The target is an O-methyltransferase from Streptosporangiales.

Target sequence: MEVGSGCGVSGVYLMRGMPKDAVLTSVDIEPEHQRLAKQAYREAGLSGFRTRMIIGPALEVLPRLTDGAYDMVFCDAAKREYPEYLVDALRLLRPGGVVAFDNALWHDRVADPDRRDPDTEAIREVHRMIREDDRLVPLLIPVGDGLLCAVRRD

Starting minibinder sequence: MTKKEIAKAKFDRALKIFKKLGFKSSEKIEERVFKVFLEGFKNFGDSFEGEIYLLNKVIKILQ

Predicted structure:
Amino acid sequence: MEVGSGCGVSGVYLMRGMPKDAVLTSVDIEPEHQRLAKQAYREAGLSGFRTRMIIGPALEVLPRLTDGAYDMVFCDAAKREYPEYLVDALRLLRPGGVVAFDNALWHDRVADPDRRDPDTEAIREVHRMIREDDRLVPLLIPVGDGLLCAVRRD
Amino acid sequence: MTKKEIAKAKFDRALKIFKKLGFKSSEKIEERVFKVFLEGFKNFGDSFEGEIYLLNKVIKILQ
């Protein structure tokens, strides 16, 4: 699953790492992003993958999805909502599943104590939440603007 | 700088931030993750394709 479809770039690369019979569920508030995403999937030769494109605010959609039904949750939408995405992801993931947050360094702002804007504070909060949860095995991957991953142990 | 040196610098910088935020990791896990990171960086650079490649590879290291 991904939160924030964008123009389909993340979905293309996620599907390349998926078994052919797996399902990509993509949530985005903007229908045009999902339309462009489907076009990108076709151009990449990925039309054979099963996709579920859900339009709506992530905080309204995620609570309605099935508990424990997901192998991975990739978050790349509103940064202020990242802490809420984590709460939902822990419910949605099976044991052994992975939640990942893009932009986890937020242009290195998370390390700057003088940065107190809401986006930076929310990203710091999700770091703290992951660090403090004994069910999670955390890792920060130093690619792009940082990818914070956590594996649900049990 | 070589690609390995560039990759090491990027990896060490991000790891320093990670530890500054209070996360802890073992040297064994760090070394294995760095090897996968270096492979992805050589093949994809600092790109989103490389990011997802790493995600898929690193999951097995953490599990």
């Amino acid at each position: 699953m991904e939160v924030g479809s964008g123009c389909g770039v993340s979905g293309v690369y996620l599907m390349r790492g998926m078994p052919k019979d797996a399902v990509l569920t993509s949530v985005d508030i903007e229908p045009e992003h999902q339309r462009l995403a489907k076009q990108a999937y076709r151009e990449a030769g990925l039309s054979g993958f099963r996709t579920r494109m859900i339009i709506g605010p992530a905080l309204e959609v995620l609570p309605r999805l099935t508990d424990g039904a997901y192998d991975m949750v990739f978050c790349d939408a509103a940064k202020r909502e990242y802490p809420e995405y984590l709460v939902d992801a822990l419910r949605l993931l099976r044991p052994g599943g992975v939640v990942a947050f893009d932009n986890a360094l937020w242009h290195d702002r998370v390390a700057d104590p003088d940065r107190r804007d809401p986006d930076t504070e929310a990203i710091r909060e999700v770091h703290r939440m992951i660090r403090e949860d004994d069910r999670l095995v955390p890792l920060l991957i130093p690619v792009g603007d940082g990818l914070l991953c956590a594996v649900r142990r049990d | 700088m070589t690609k390995k040196e560039i990759a090491k610098a990027k990896f060490d910088r991000a790891l320093k931030i990670f530890k500054k935020l209070g996360f802890k990791s073992s040297e064994k896990i760090e070394e294995r993750v760095f090897k996968v990171f270096l492979e992805g960086f050589k093949n994809f650079g600092d790109s989103f394709e490389g990011e997802i490649y790493l995600l898929n590879k690193v999951i097995k290291i953490l599990q």

All structures and binding effects here are computed predictions, not experimental findings.

Problem: Binder Ala14 and Phe37 rest on target Pro142, and binder Leu55 on target Met72, Phe74, Ala100 and Leu147. What is the predicted binding consequence of A14L, F37H and L55T?

Solution: Decline. The starting design remains the reference. The variant cannot be placed reliably, but a small, polar threonine may suit that hydrophobic patch poorly.

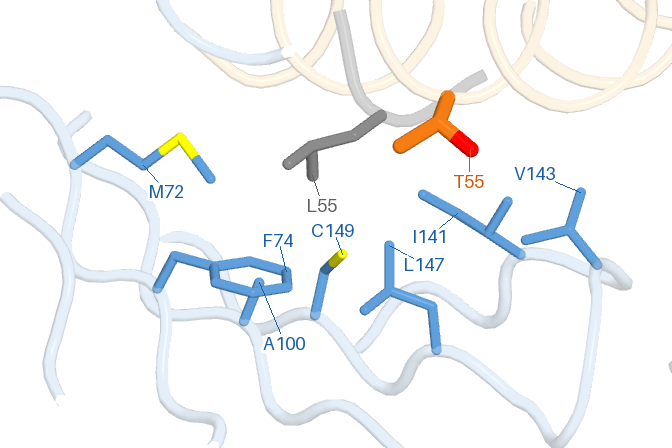
L55T near target Met72, Phe74 and Leu147, with the old side chain gray, the new one orange and target residues blue. Each close-up shows one of several predicted models, with close polar atoms joined by dashes; only those that persist from model to model count as bonds in the text.

Problem: Binder Val33 touches target Leu139, Asp46 hydrogen-bonds to the target's Gly144 backbone, and Glu51 lies against target Val143 and Leu147, near Asp102. Do V33L, D46F and E51L disrupt association?

Solution: Yes, predicted association weakens. The new geometry is uncertain, although phenylalanine cannot reproduce aspartate's side-chain hydrogen bonding, which may contribute.

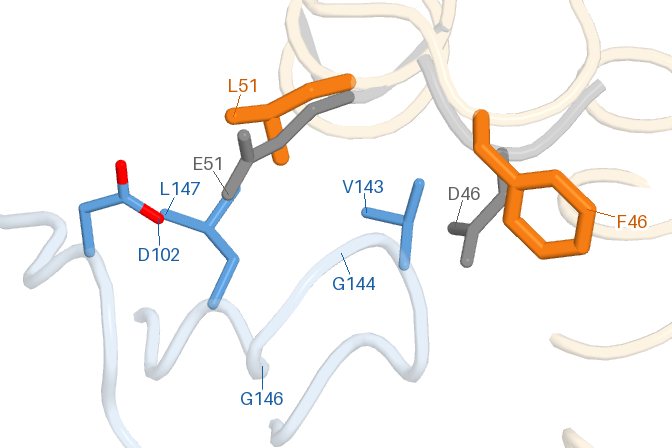
E51L and D46F, overlaid on the reference pose, near target Asp102 and Gly144.

Problem: Binder Phe37, in helix 2, meets target Pro142, while Asn56, in helix 3, grazes target Gly17. Do F37Y and N56G give better affinity than the reference has?

Solution: No, predicted affinity is about equal, and the reference stays. Tyr37 still meets target Pro142 and Gly56 makes no lasting contact, suggesting that little of value is lost.

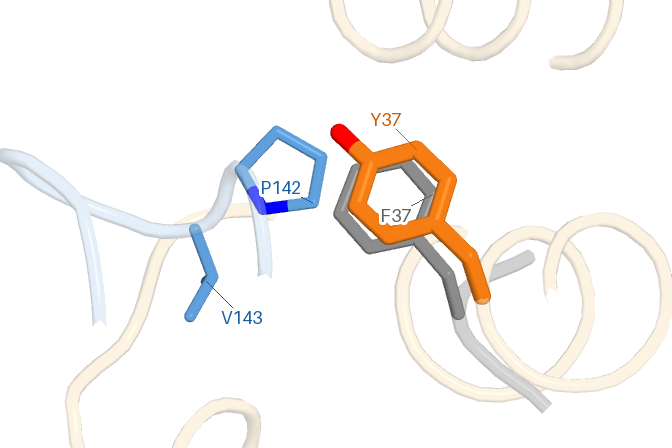
F37Y beside target Pro142 and Val143.

Problem: Binder Phe18 covers target Pro138, Leu139 and Leu140; Phe23 meets target His127, Ile130, Arg131 and Pro138; Phe48 meets target Val9, Ser10, Tyr13 and Phe74. Are F18Q, F23G and F48E likely to strengthen binding?

Solution: No, they are predicted to be neutral and are not kept. Gln18 retains target Leu140, Gly23 skims target Arg131, and Glu48 touches target Val9 and Ser10, hydrogen-bonding to the latter's backbone. That bond may offset some lost aromatic packing.

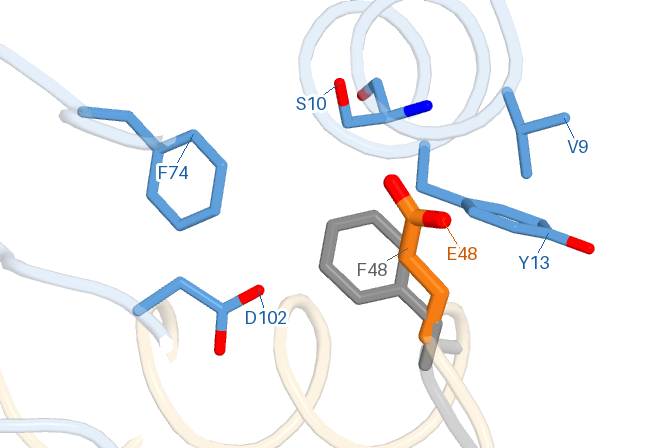
F48E beside target Val9, Ser10 and Tyr13.

Problem: Binder Phe18 lies along target Pro138 to Leu140, and Asp46 bonds to target Gly144. In basic terms, what do F18Y and D46K do to affinity?

Solution: They reduce predicted affinity. No dependable structure emerges, so the added hydroxyl and the reversed loop charge are both possible causes.

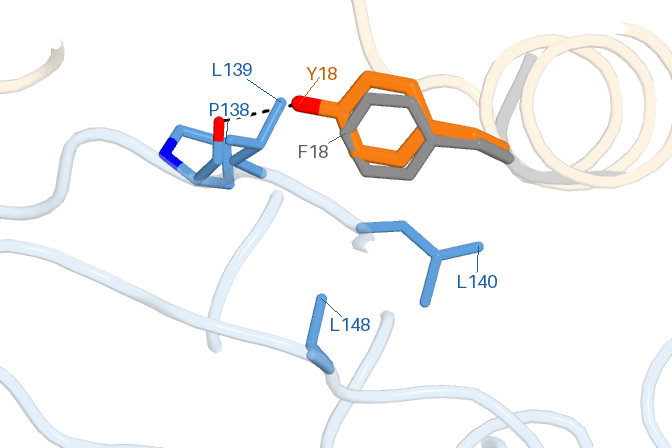
F18Y near target Pro138, Leu139 and Leu140.

Problem: Binder loop residue Phe23 contacts target His127, Ile130, Arg131 and Pro138, and Ile59, late in helix 3, contacts target Val98. Sum up the binding consequence of F23N and I59P.

Solution: A large predicted improvement, making this variant the reference. Asn23 touches target Arg131 and Pro59 keeps target Val98. Binder Leu21 and Phe37 gain target Val110 and Ile141, respectively, while some other strand contacts disappear. The binder may settle into a better fit, but neither mutation can be credited alone.

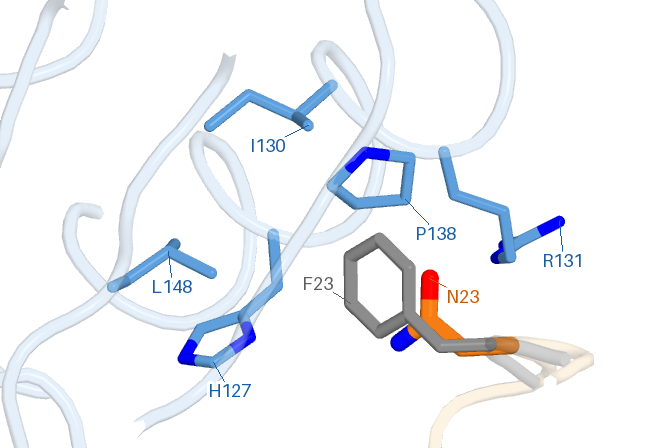
F23N near target His127, Arg131 and Pro138.

Problem: Binder Phe18 now touches target Pro138 and Leu140, and Asn23 touches target Arg131. Do F18Y and N23Y improve on the reference's affinity?

Solution: No, predicted affinity is poorer. Both tyrosines reach target His127 and Leu140, and Tyr23 hydrogen-bonds to that histidine. However, binder Ile17 and Lys20 lose target Ala111, so the added bulk may displace helix 1.

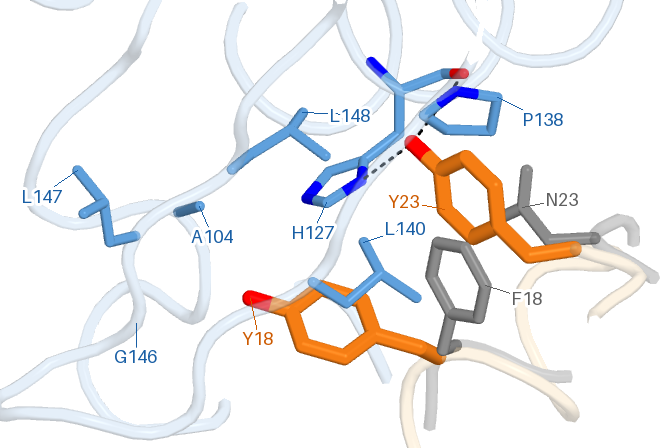
F18Y and N23Y near target His127, Pro138 and Leu140.

Problem: Binder Phe37 covers target Ile141 to Val143, Asp46 bonds to target Gly144, and Glu49 leans on target Tyr13. Are F37A, D46E and E49P likely to strengthen binding?

Solution: No, predicted binding is far weaker. Without a trustworthy pose the cause is unclear, but alanine removes a packing ring and proline may distort helix 3.

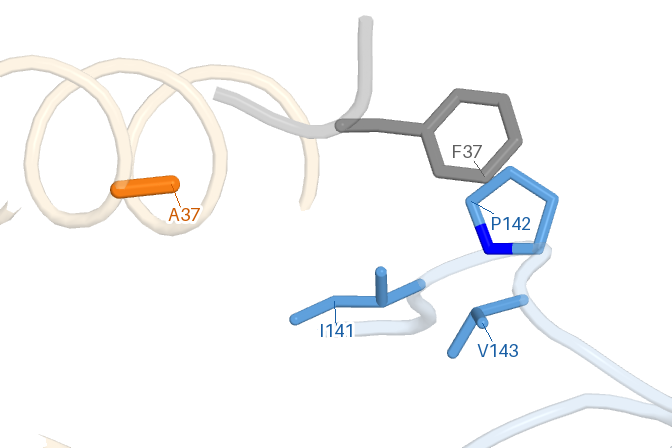
F37A, overlaid on the reference pose, beside target Ile141, Pro142 and Val143.

Problem: In binder helix 1, Phe11 touches target Pro142 and Arg13 forms a salt bridge with target Asp108. What do F11M and R13G do to affinity?

Solution: They greatly reduce predicted affinity. The bound arrangement is uncertain, but glycine cannot form the salt bridge and tends to loosen helices, both plausible costs.

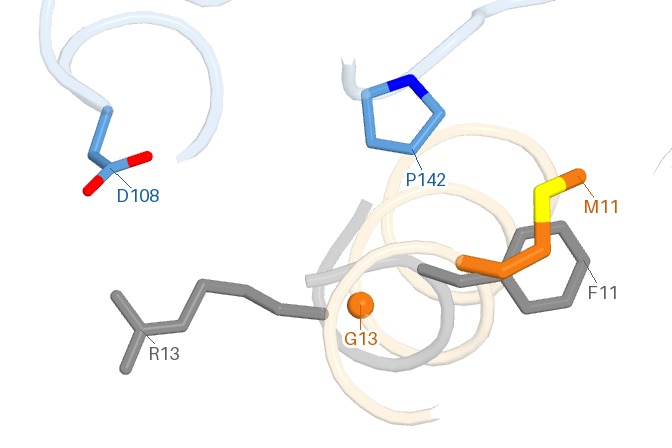
F11M and R13G with target Asp108 and Pro142.

Problem: Binder Glu51 touches target Val143 and sits near the similarly charged target Asp102, while Leu62 contacts target Val137 and Val151. Briefly, what is the binding consequence of E51K and L62A?

Solution: Predicted improvement, and both mutations join the reference. Lys51 forms a salt bridge with target Asp102 and lies along Val143 and Leu147; Ala62 keeps leucine's partners. Turning repulsion into attraction is the likeliest explanation, though E51K is not tested alone.

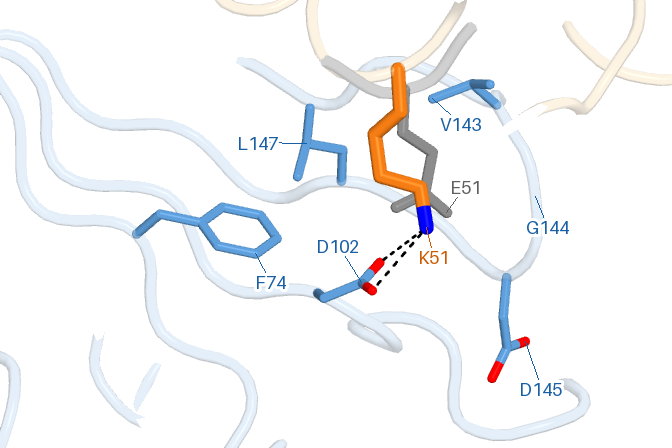
E51K with target Asp102, Val143 and Leu147.

Problem: Binder Lys20 and Asp46 bond to the target backbone at Ala111 and Gly144, respectively, and Lys51 pairs with target Asp102. Do K20W, D46N and K51V disrupt association?

Solution: Yes, predicted association is severely disrupted. Asn46 keeps its hydrogen bond, but Trp20 merely touches target Ala111, and Val51 retains only target Val143 and Leu147. Packing apparently fails to replace the lost polar interactions.

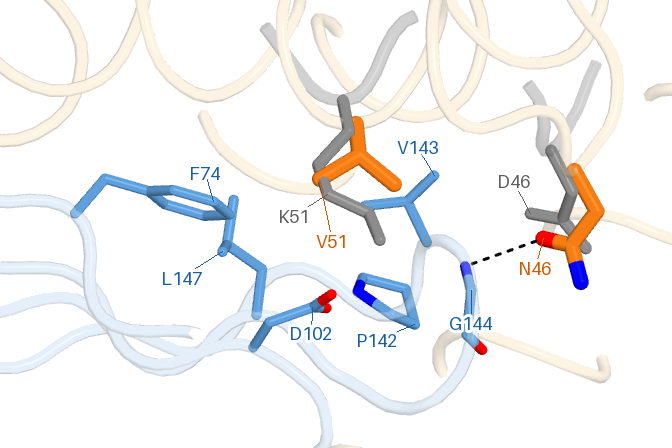
K51V and D46N near target Asp102, Val143 and Gly144.

Problem: Binder Ile29 contacts target Leu139, and Leu55 contacts target Met72. Do I29T and L55K give better affinity than the reference has?

Solution: No, predicted affinity is much poorer. Thr29 scarcely reaches target Leu139, while Lys55 stays against target Met72. A charge in hydrophobic surroundings and thinner packing on target Leu139 and Ile141 probably both hurt.

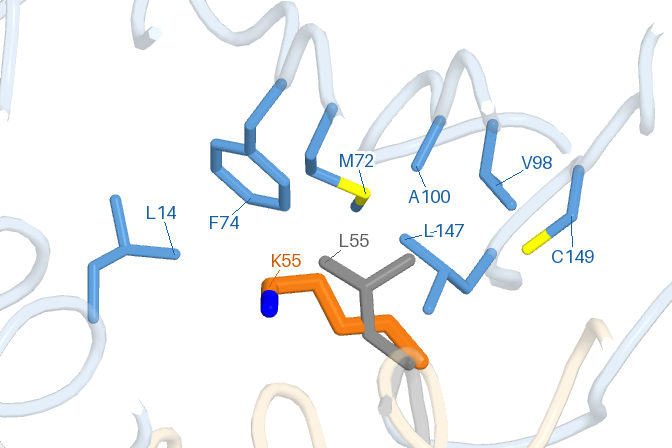
L55K near target Met72, Phe74 and Val98.

Problem: Binder Lys10 grazes target Pro142 and Gly144, Leu55 meets target Met72, and Val58 meets target Val98, Leu139 and Cys149. Are K10R, L55W and V58M likely to strengthen binding?

Solution: No, they are predicted to weaken it greatly. Arg10 rests on target Pro142, Trp55 spreads across the target's sheet to Leu14, and Met58 trades target Val98 for Ile141. Binder Phe18, Val33 and Lys51 lose contacts, so the larger side chains may disturb the surrounding fit.

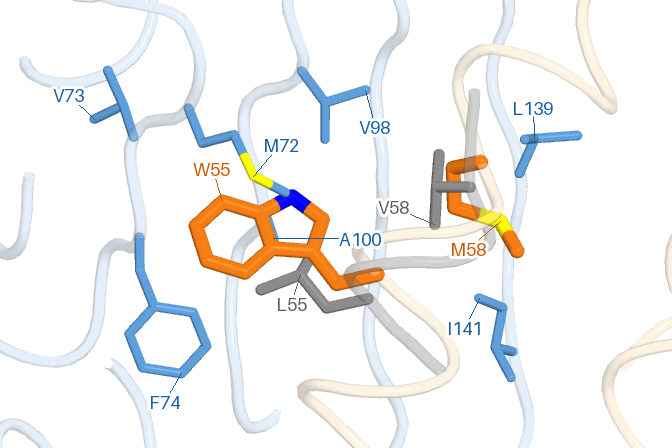
L55W and V58M with target Met72, Phe74, Val98 and Ile141.

Problem: Binder Asn23 bonds to target His127 and touches Arg131, Phe37 covers target Ile141 to Val143, and Val58 meets target Val98, Leu139 and Cys149. What do N23R, F37Y and V58I do to affinity?

Solution: They sharply lower predicted affinity. Tyr37 and Ile58 keep the same partners, while Arg23 loses the hydrogen bond and only brushes target Arg131. That loss, the neighboring positive charges or subtle crowding could be responsible.

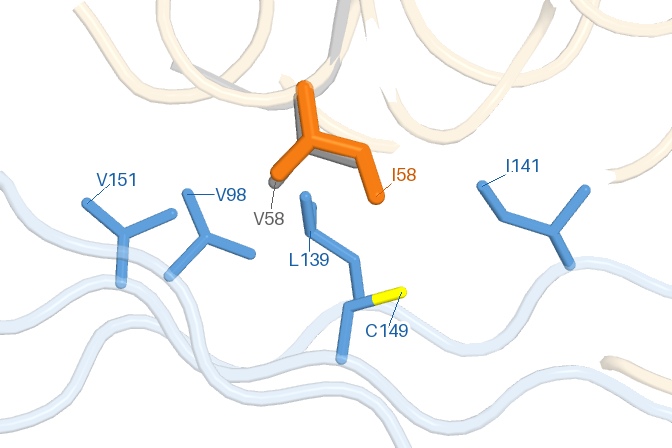
V58I among target Val98, Leu139 and Cys149.

Problem: Binder Arg13 pairs with target Asp108, and Glu49 rests on target Tyr13. Describe the predicted binding consequence of R13M and E49I.

Solution: Decline. Ile49 still touches target Tyr13, but Met13 finds no stable partner, pointing to the missing salt bridge as the likely cost.

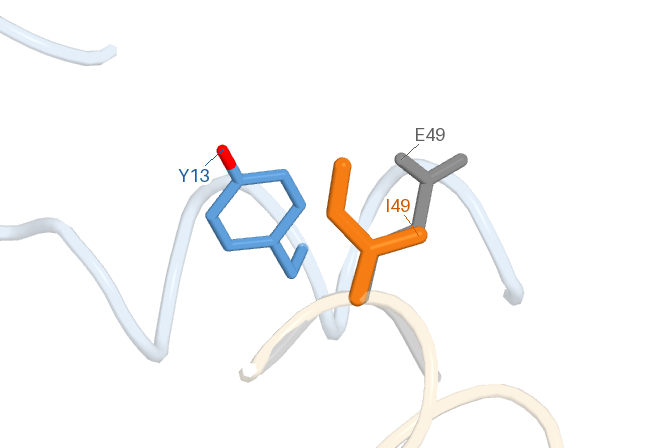
E49I beside target Tyr13.

Problem: Binder Phe37 spans target Ile141 to Val143, while Asn56 just reaches target Gly17 and Met72. Do F37Y and N56M disrupt association?

Solution: Yes, predicted association is much weaker. Met56 settles against target Gly17 and Met72, but Tyr37 retains only target Pro142. F37Y appeared earlier in a neutral variant, so either the present fit tolerates it less or Met56 may be shifting the binder.

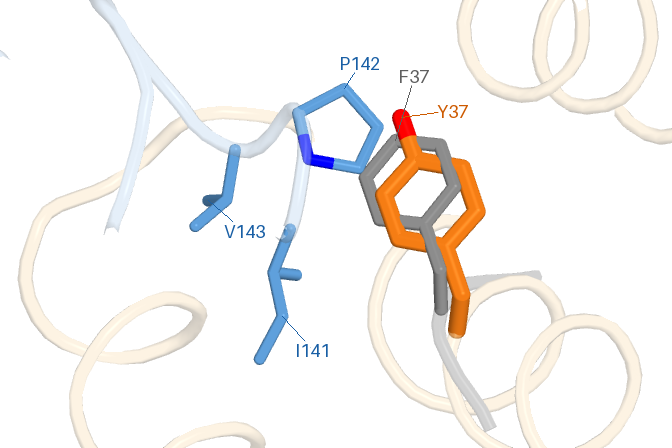
F37Y with target Ile141, Pro142 and Val143.

Problem: Binder Lys51 engages target Asp102, Val143 and Leu147, and Ile61 touches target Leu139. Do K51R and I61D give better affinity than the reference has?

Solution: No, predicted affinity is far poorer. Arg51 preserves the salt bridge but loses target Leu147, and Asp61 makes no persistent contact. Charge pairing seems insufficient when hydrophobic packing is lost.

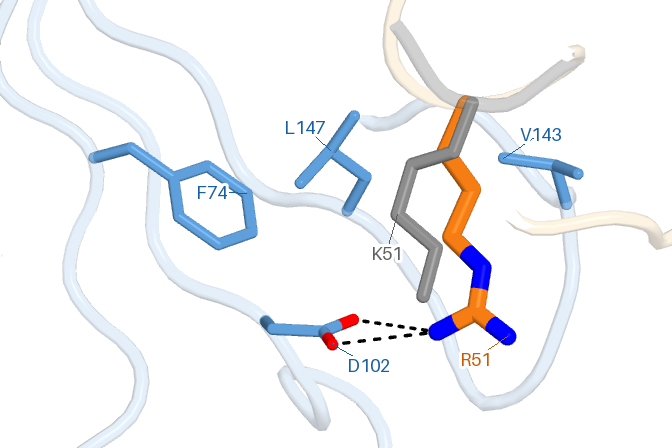
K51R near target Asp102, Val143 and Leu147.

Problem: Binder Ile17 touches target Leu105, Asp108 and Ala111. Leu21 touches target Val110 and His127, its backbone bonding to target Arg131, and Glu49 meets target Tyr13. Are I17L, L21Y and E49L likely to strengthen binding?

Solution: No, a large weakening is predicted. Leu49 keeps target Tyr13, but Leu17 loses target Asp108 and Tyr21 retains only target Val110. The end of helix 1 probably fits less closely.

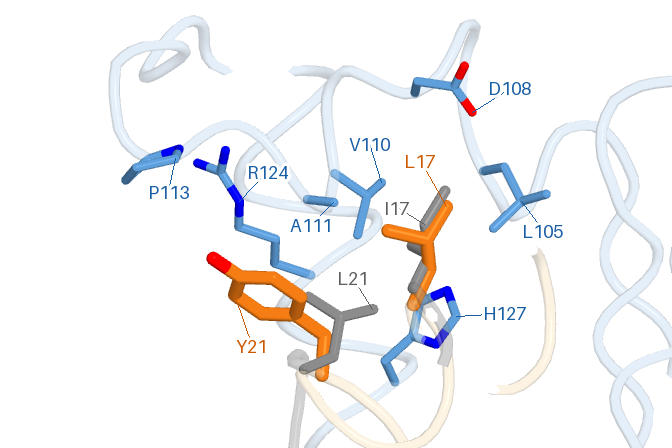
L21Y and I17L near target Leu105, Val110 and His127.

Problem: Binder Phe41 has no consistent target partner, Ser47 grazes target Val143, and Phe48 contacts target Ser10, Tyr13 and Phe74. What do F41Y, S47T and F48E do to affinity?

Solution: They raise predicted affinity and enter the reference. Tyr41 and Thr47 add no contacts, while Glu48 touches target Val9, Ser10 and Tyr13, near the like charge of target Asp102. These contacts do not explain the gain, and F48E also appeared in a neutral variant.

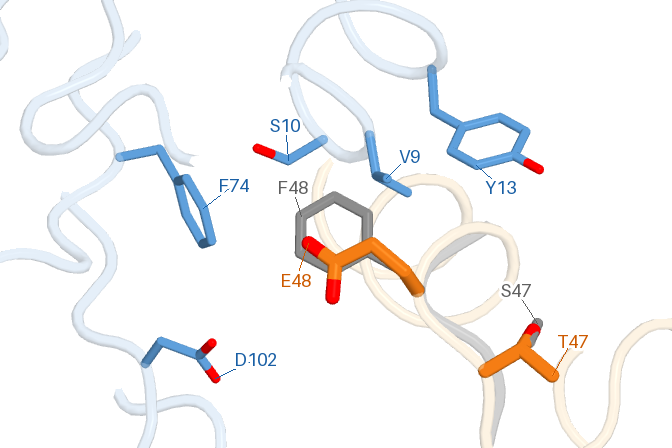
F48E and S47T near target Val9, Ser10, Tyr13 and Asp102.

The best design overall carries F23N, F41Y, S47T, F48E, E51K, I59P and L62A, and is predicted to bind far better than the starting design.

Final sequence: MTKKEIAKAKFDRALKIFKKLGNKSSEKIEERVFKVFLEGYKNFGDTEEGKIYLLNKVPKIAQ

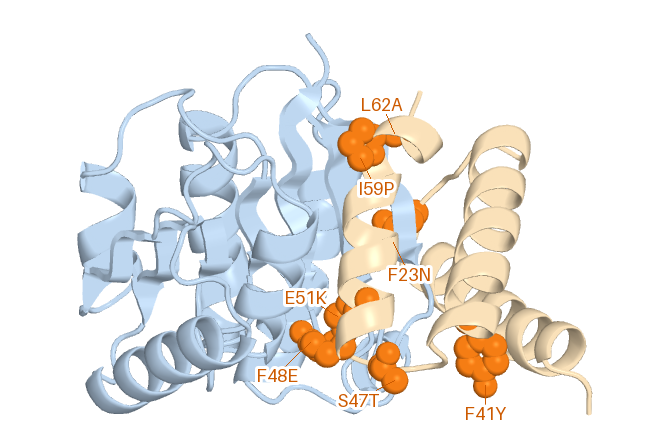
The final complex, with the target pale blue, the binder pale orange and side chains that differ from the start as orange spheres.

The predictions favor a binder that covers the target's hydrophobic strands with moderately sized nonpolar side chains. Binder Leu54, Leu55, Val58 and Ile61 do this from helix 3, with Pro59 and Ala62 accommodated near its end. Binder Phe37 covers target Ile141 to Val143, while Ile17 and Leu21 seat helix 1 around target Leu105, Val110 and His127.

The favored polar partners are binder Lys51 for target Asp102, Arg13 for target Asp108, a compact Asn23 for target His127, and Lys20 and Asp46 for the target backbone at Ala111 and Gly144. Binder position 48 need not be aromatic.

The predictions disfavor losing either salt bridge, placing charges at binder positions 55 or 61, and adding bulk at 21, 23, 55 or 58, even where it adds contacts. Because the mutations always come in groups, each of these preferences remains an inference.